# A nanobody against a DUF721 domain-containing protein

The starting design was a 125-residue nanobody, modelled with its CDR1 and CDR3 loops against a mostly helical face of a DUF721 domain-containing protein from a candidate division Zixibacteria bacterium.

Target: MAREPEKIGGLIAGYLDKLGFSSRLGKQEAVLHWSEIVGPRIAQETQAVRIDGDTLVVKVTQAAWRQQLSFLKGELLAKLDSKLEKGCIKDIRFI

Starting nanobody: QVQLVESGGGVVQTGDSLMLSCTVSGHILIPPDAGWFRQTPRKQREFVAAIDDEGTTTIYGNSVKGRFTVSRDNAKNMVYLRMNSLKPEDTAVYFCAVEFFGDDDLSNPEDYNYWGQGTQVTVSS

Predicted structure:
């Protein structure tokens, strides 16, 4: 299936995406595919556990990793934007 | 917190070799992808070489392929550029850059989030 826009339905799908319908579906992909998005090294120390509004909640096993990931939050959000629909995750909370 | 410092630049003769080093500091638990770029006063910043976070993928700009080698030592948080068979046209300021959580395009400078101040390499005739 041609990605995003199908031939005739592309205008309608694009309109629904602007209304945020795809954004909710994209948010769940962050939880379901966390390890694929961030890679095995980061996934070994973290777990995406849920979405609260536009915020992805990520459990981090060690304080040093939590500190560094918090420092790199902007870069991690940019990575999520490249793998998911842009803007569907607006923040990450590390627990 | 993340800081990059290049070293190893200098003045050399055509045909010489030189090794540049880039120290990535800031308590790095997550190794970044790394790239080398160079700048002359009259041109846009040129891609030189890049290496992924594990050191398994390297890519080179066409003008340096076969002469330059990029490598890394993640235990020391160091990235290296070995430059062989230097030519006057290799004269430039060389910048080390890194990106965390990068994708497959290691040659695009806009994807790099952290940059060093640069080290001058001058190749005399």
């Amino acid at each position: 299936m041609a990605r995003e826009p199908e031939k005739i339905g592309g205008l309608i799908a694009g309109y629904l995406d602007k209304l945020g319908f795809s954004s909710r579906l994209g948010k769940q992909e962050a939880v379901l595919h966390w390890s694929e998005i961030v890679g095995p090294r980061i996934a070994q120390e973290t777990q995406a556990v849920r979405i609260d509004g536009d915020t992805l909640v990520v459990k981090v096993t060690q304080a040093a990793w939590r500190q560094q990931l918090s420092f790199l939050k902007g870069e991690l959000l940019a990575k999520l934007d490249s793998k998911l629909e842009k803007g569907c995750i607006k923040d990450i909370r590390f627990i | 917190q993340v800081q990059l410092v290049e070293s190893g630049g200098g003045v050399v003769q055509t045909g010489d070799s030189l090794m540049l080093s880039c120290t990535v500091s800031g308590h790095i638990l997550i190794p970044p992808d790394a790239g080398w770029f160079r700048q002359t006063p009259r041109k846009q910043r040129e891609f030189v070489a890049a290496i992924d976070d594990e050191g398994t993928t390297t890519i080179y700009g066409n003008s340096v392929k076969g002469r330059f080698t990029v490598s890394r030592d993640n235990a020391k948080n160091m990235v290296y550029l070995r430059m062989n068979s230097l030519k006057p046209e290799d004269t430039a300021v060389y910048f080390c850059a890194v990106e965390f959580f990068g994708d497959d395009d290691l040659s695009n400078p806009e994807d790099y989030n952290y940059w060093g101040q640069g080290t001058q390499v001058t190749v005399s005739s």

Residues are numbered sequentially along each chain. In CDR1, L29 and I30 lay against the target around W65 and Q68. In CDR3, F100 rested on target L72, F101 spanned a largely hydrophobic patch including I42, L72 and L76, and Y114 hydrogen-bonded to target E75. All structures and outcomes here were computed, and none was confirmed by experiment.

## 1. F100W

According to the prediction, F100W made the binder better at holding the target. This CDR3 phenylalanine had packed only on target L72, whereas tryptophan also reached W65 and Q68, probably because its larger ring could bridge them. The pose shifted, bringing binder H27 onto target F71 and moving L29 from target A64 and W65 toward Q67 and Q68. The candidate became the running best.

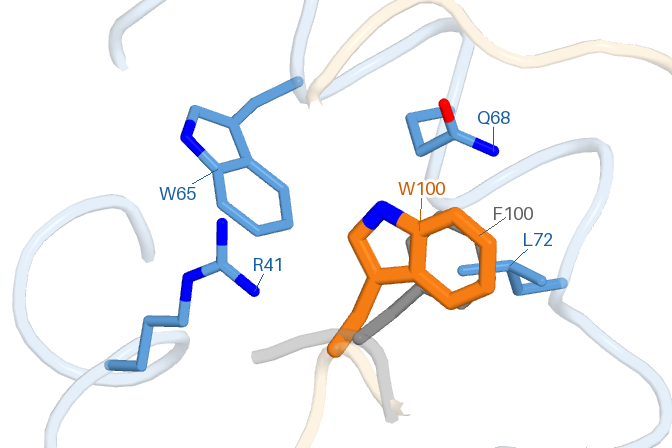
F100W near target R41, W65, Q68 and L72, with the old binder overlaid on the new pose, the old side chain gray, the new one orange and target residues blue. Throughout, dashed lines are the polar contacts of just the one model drawn; the text goes by what most predictions agree on, which may be fewer bonds.

## 2. I28F

Given I28F, the model expected diminished binding. The CDR1 isoleucine had only grazed target Q68, and phenylalanine merely brushed Q68 and F71. Binder D33 gained a salt bridge to target R41, but H27 and L29 lost contacts with target Q68, and F101 with L72. The bulky ring may have unsettled the loop.

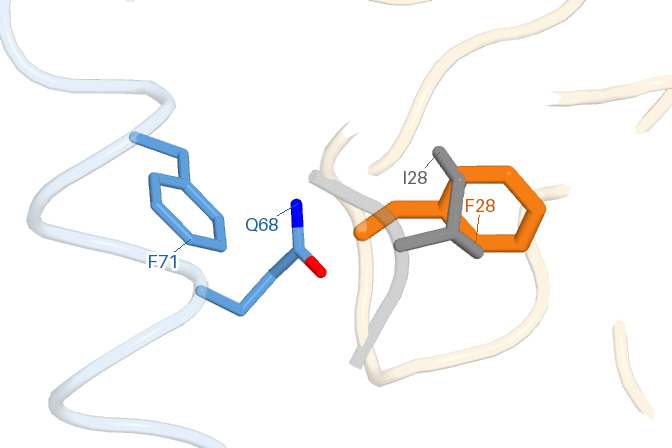
I28F beside target Q68 and F71.

## 3. P32S

Predicted binding under P32S was severely impaired, and the model could not place the binder reliably. This CDR1 proline had scarcely met target R41, so its value may have lain in restraining the loop's backbone.

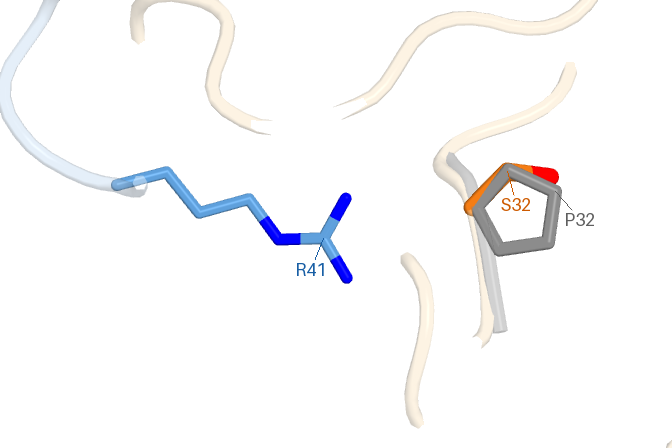
P32S near target R41, overlaid on the earlier design's pose.

## 4. I28N, L29M, F101R

Once I28N, L29M and F101R were made, the modelled interaction was undermined. In CDR1, N28 stayed peripheral, while M29 traded contacts with target Q67, Q68 and F71 for A64. In CDR3, R101 formed a salt bridge with target E75 and a backbone hydrogen bond with R41, but left I42 and L72 and put positive charge near K79. Lost hydrophobic packing was a plausible cause, though no edit was isolated.

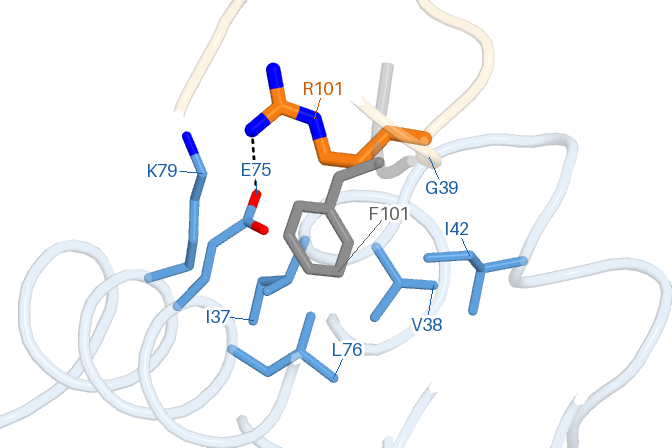
F101R among target V38, I42, E75, L76 and K79.

## 5. P32G

Computed against the running best, P32G was negative for binding. Glycine, like proline, made little contact with target R41, and binder L29 lost its packing on target Q68. As with serine, a more flexible CDR1 was a likely explanation.

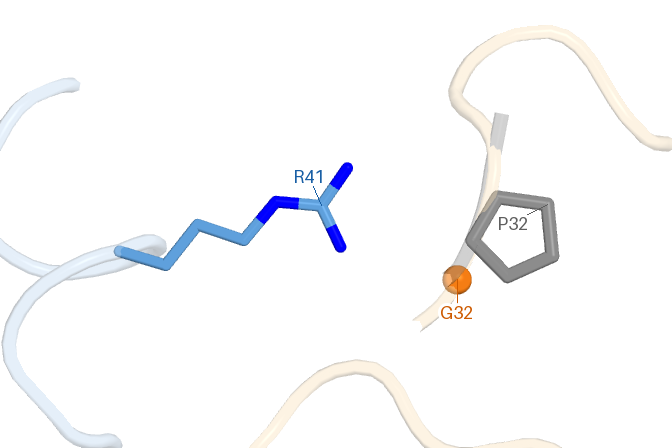
P32G beside target R41.

## 6. I30W, P31Q

The candidate with I30W and P31Q fell far short of the running best in the prediction, yielding no dependable pose. In CDR1, I30 had fitted against target A64, W65 and Q68, and P31 had made a backbone hydrogen bond to R41. Tryptophan may have been too large, or glutamine may have loosened the loop.

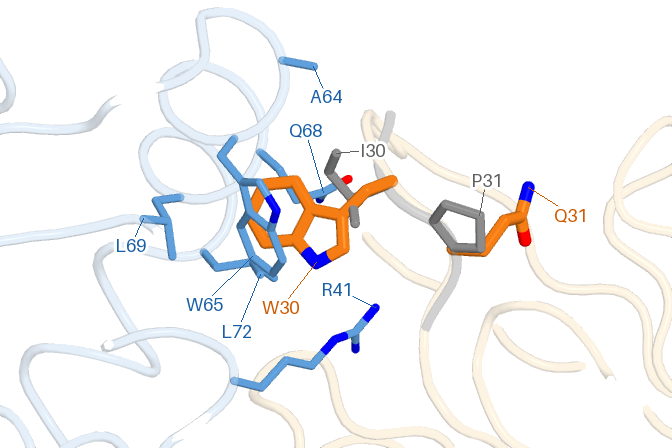
I30W and P31Q near target R41, A64, W65 and Q68, overlaid on the earlier design's pose.

## 7. G102D

By the prediction, G102D left the binder no better or worse at holding the target. The CDR3 glycine had skimmed target P40 and R41. Aspartate packed on R41 without forming a salt bridge, and glycine was retained.

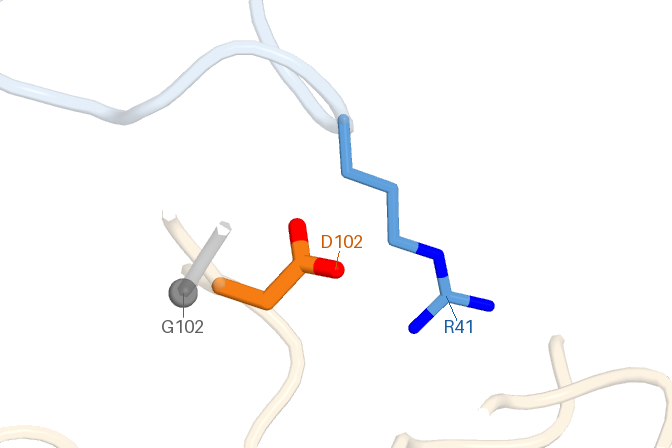
G102D beside target R41.

## 8. Y114W

With Y114W, the model expected essentially unaltered binding. Both aromatic side chains at this CDR3 position packed on target L72 and E75, while binder F101 lost its contact with L72. The larger ring found no additional partner, and tyrosine stayed.

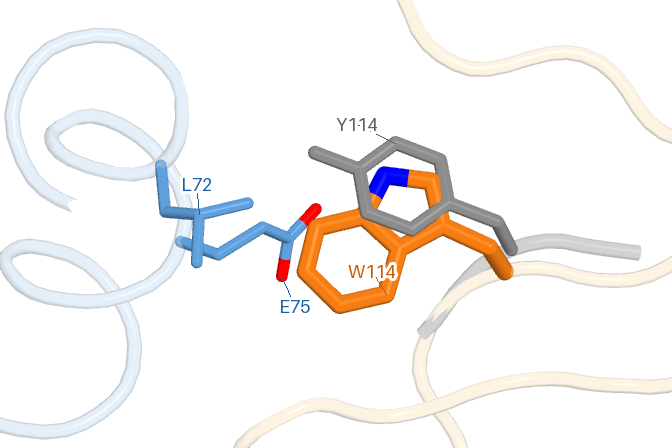
Y114W against target L72 and E75.

## 9. P32M, D53G, D103T

Under P32M, D53G and D103T, predicted binding was impaired. M32 remained marginal, G53 in CDR2 gave up aspartate's packing and salt bridge with target R41, and T103 in CDR3 drew back from target P40. Binder F101 and Y114 also left target L72. Removing P32 had been costly on its own before, but here the blame could not be divided.

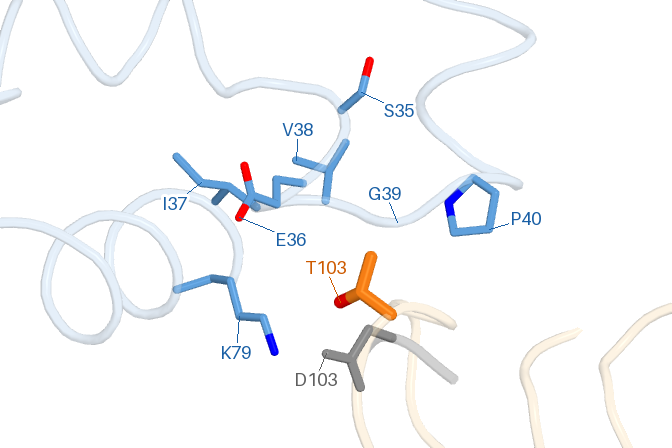
D103T near target V38, G39, P40 and K79, with the old binder overlaid on the new pose.

## 10. D53P

Once D53P was made, the computed interaction was strengthened. Proline kept the packing on target R41 but gave up the salt bridge, and binder F101 lost contact with target L72. The contacts did not explain the gain, though a stiffer CDR2 may have helped. This candidate became the running best.

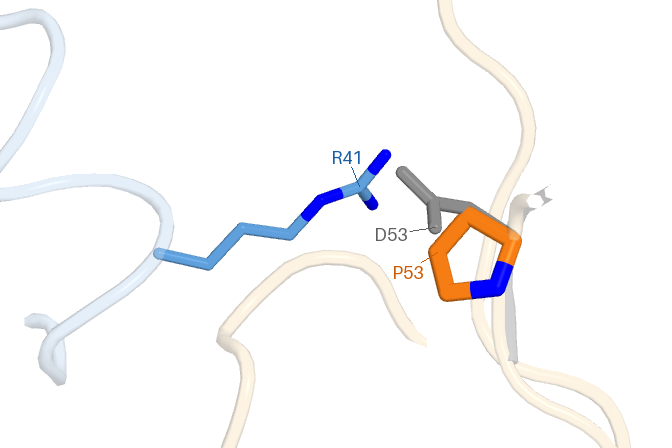
D53P against target R41.

## 11. L29A, D33P, N113L

Compared with the running best, L29A, D33P and N113L together were computed to be positive for binding. In CDR1, A29 lost target F71 but kept its contacts with Q67 and Q68, and P33 packed on R41, which aspartate had only grazed. In CDR3, L113 lay on target E75, as asparagine had.

Binder F101 regained target L72, and D103 exchanged a salt bridge to target K79 for packing on P40, while Y114 lost packing on target L72 and E75. No edit could be credited alone, and all three were carried forward.

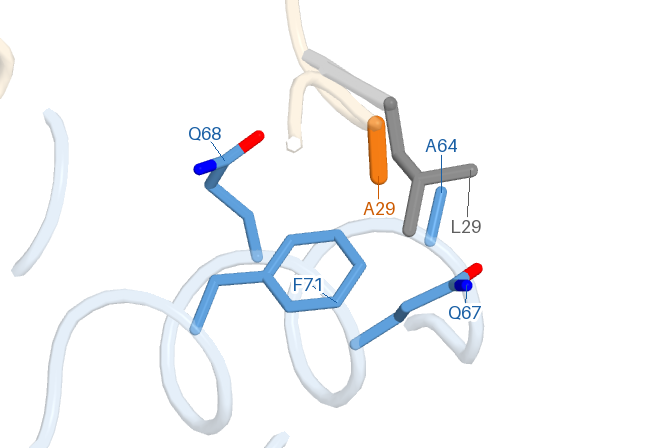
L29A near target A64, Q67, Q68 and F71.

## 12. I28S

I28S was predicted to underperform the running best by a wide margin. Unlike the peripheral isoleucine, serine hydrogen-bonded to target Q68 and the backbone of A64, and packed on Q67 and Q68. However, binder H27 lost its hold on target Q68 and F71, and A29 left Q67. With phenylalanine also unfavorable, isoleucine's size and shape seemed to help position its neighbors.

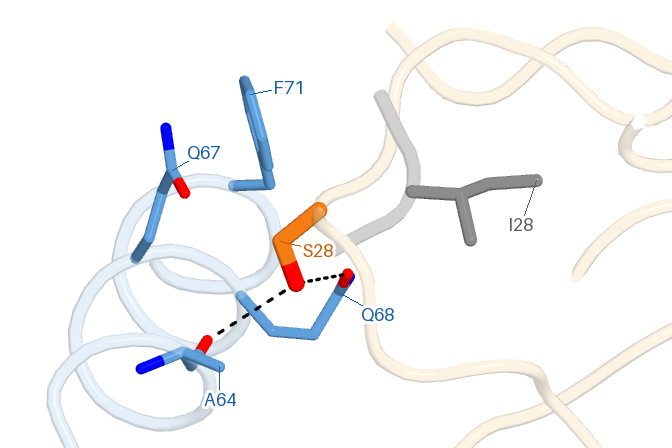
I28S among target A64, Q67, Q68 and F71.

## 13. E54S

According to the prediction, E54S made no appreciable difference to the binder's hold. Neither side chain at this CDR2 position engaged the target consistently. Binder D103 gained a backbone hydrogen bond to target R41 without evident benefit, and the edit was not kept.

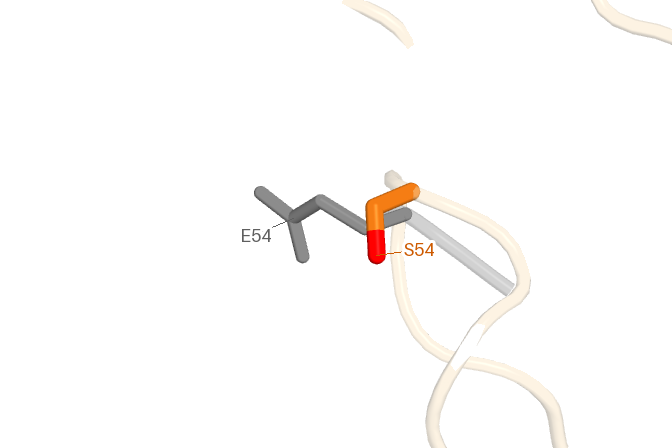
E54S, with no target residue close enough to be drawn.

## 14. I28V, A29P, Y114D

Given I28V, A29P and Y114D, the model expected greatly diminished binding and settled on no credible pose. Valine shortened the sensitive side chain at 28. Proline, lacking an amide hydrogen, may have disrupted position 29's backbone hydrogen bond to target Q68. Aspartate placed negative charge where Y114 had hydrogen-bonded to target E75. Any of these could have contributed.

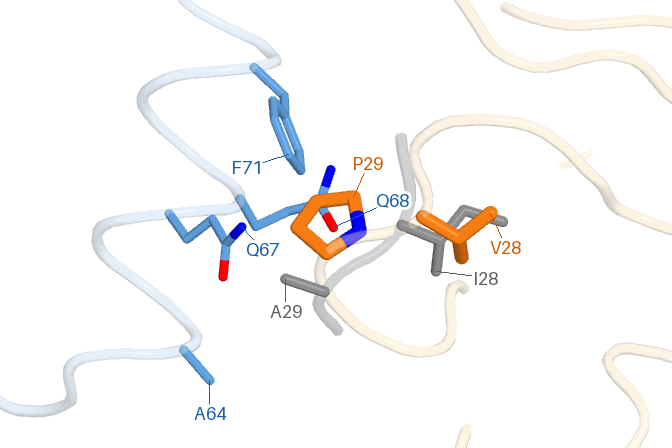
A29P and I28V near target A64, Q67, Q68 and F71, overlaid on the earlier design's pose.

## 15. A29L, P33F, F101L

Modelled binding under A29L, P33F and F101L was impaired. L29 recovered target F71, but F33 lost proline's packing on R41. L101 kept target E75, L76 and K79, adding a backbone hydrogen bond to K79, yet missed I42 and L72. Leucine may have been too small for that patch, although its effect was not separated from the others.

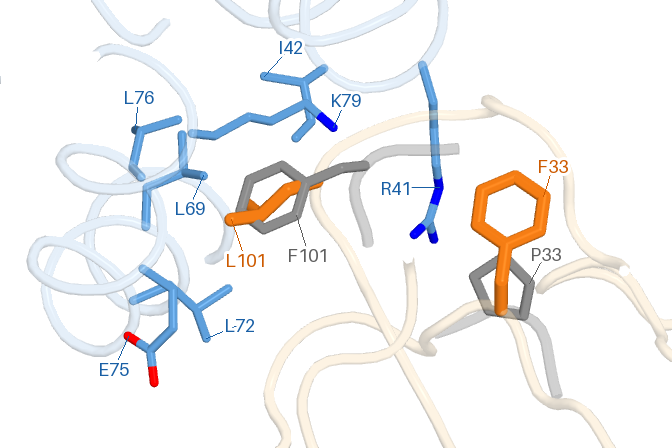
F101L and P33F near target R41, I42, L72, E75, L76 and K79.

## 16. P31E, E99R

Once P31E and E99R were made, the predicted interaction was strengthened. In CDR1, P31 had no lasting target contact by this stage, whereas E31 made a backbone hydrogen bond to target R41. In CDR3, E99 had brushed R41, and R99 had no consistent partner. These small contact changes did not clearly explain the gain or assign it to either edit. Both were kept.

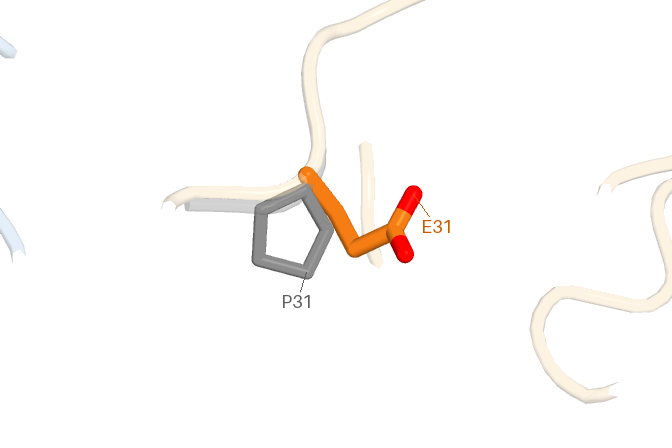
P31E, with no target residue close enough to be drawn.

## What the predictions favor

Candidate 16 was the best overall, with a confidently modelled interface and far better predicted binding than the start. It carried L29A, P31E, D33P, D53P, E99R, F100W and N113L.

Final nanobody: QVQLVESGGGVVQTGDSLMLSCTVSGHIAIEPPAGWFRQTPRKQREFVAAIDPEGTTTIYGNSVKGRFTVSRDNAKNMVYLRMNSLKPEDTAVYFCAVRWFGDDDLSNPEDYLYWGQGTQVTVSS

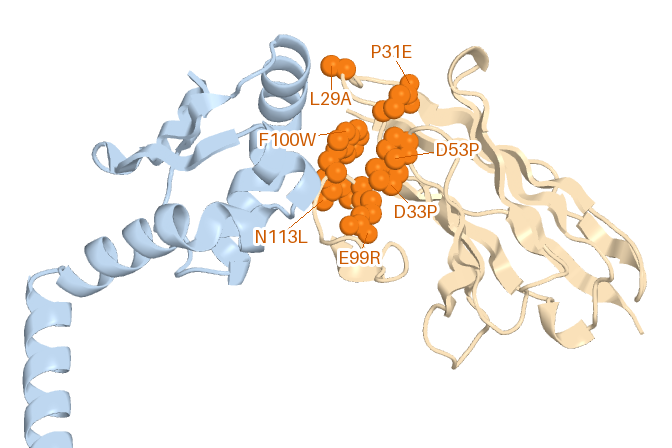
The final complex, with the target pale blue, the binder pale orange and side chains that differ from the start as orange spheres.

The predictions favored two aromatic anchors in CDR3: tryptophan at 100 across target W65, Q68 and L72, and phenylalanine at 101 across I42, L72, E75, L76 and K79. Tyrosine or tryptophan served at 114, beside target E75. In CDR1, they favored backbone hydrogen bonds to target Q68 from positions 27, 29 and 30, with alanine sufficient at 29 and isoleucine at 30 against target A64 and W65. Near target R41, proline at 53 did better than a salt-bridging aspartate.

They argued most clearly against replacing binder I28 or P32, which touched little but probably shaped CDR1. Evidence against arginine or leucine at 101, proline at 29, tryptophan at 30 and aspartate at 114 came only from combined edits. New salt bridges and hydrogen bonds were not enough when they came at the expense of the existing contacts around target Q68 and L72.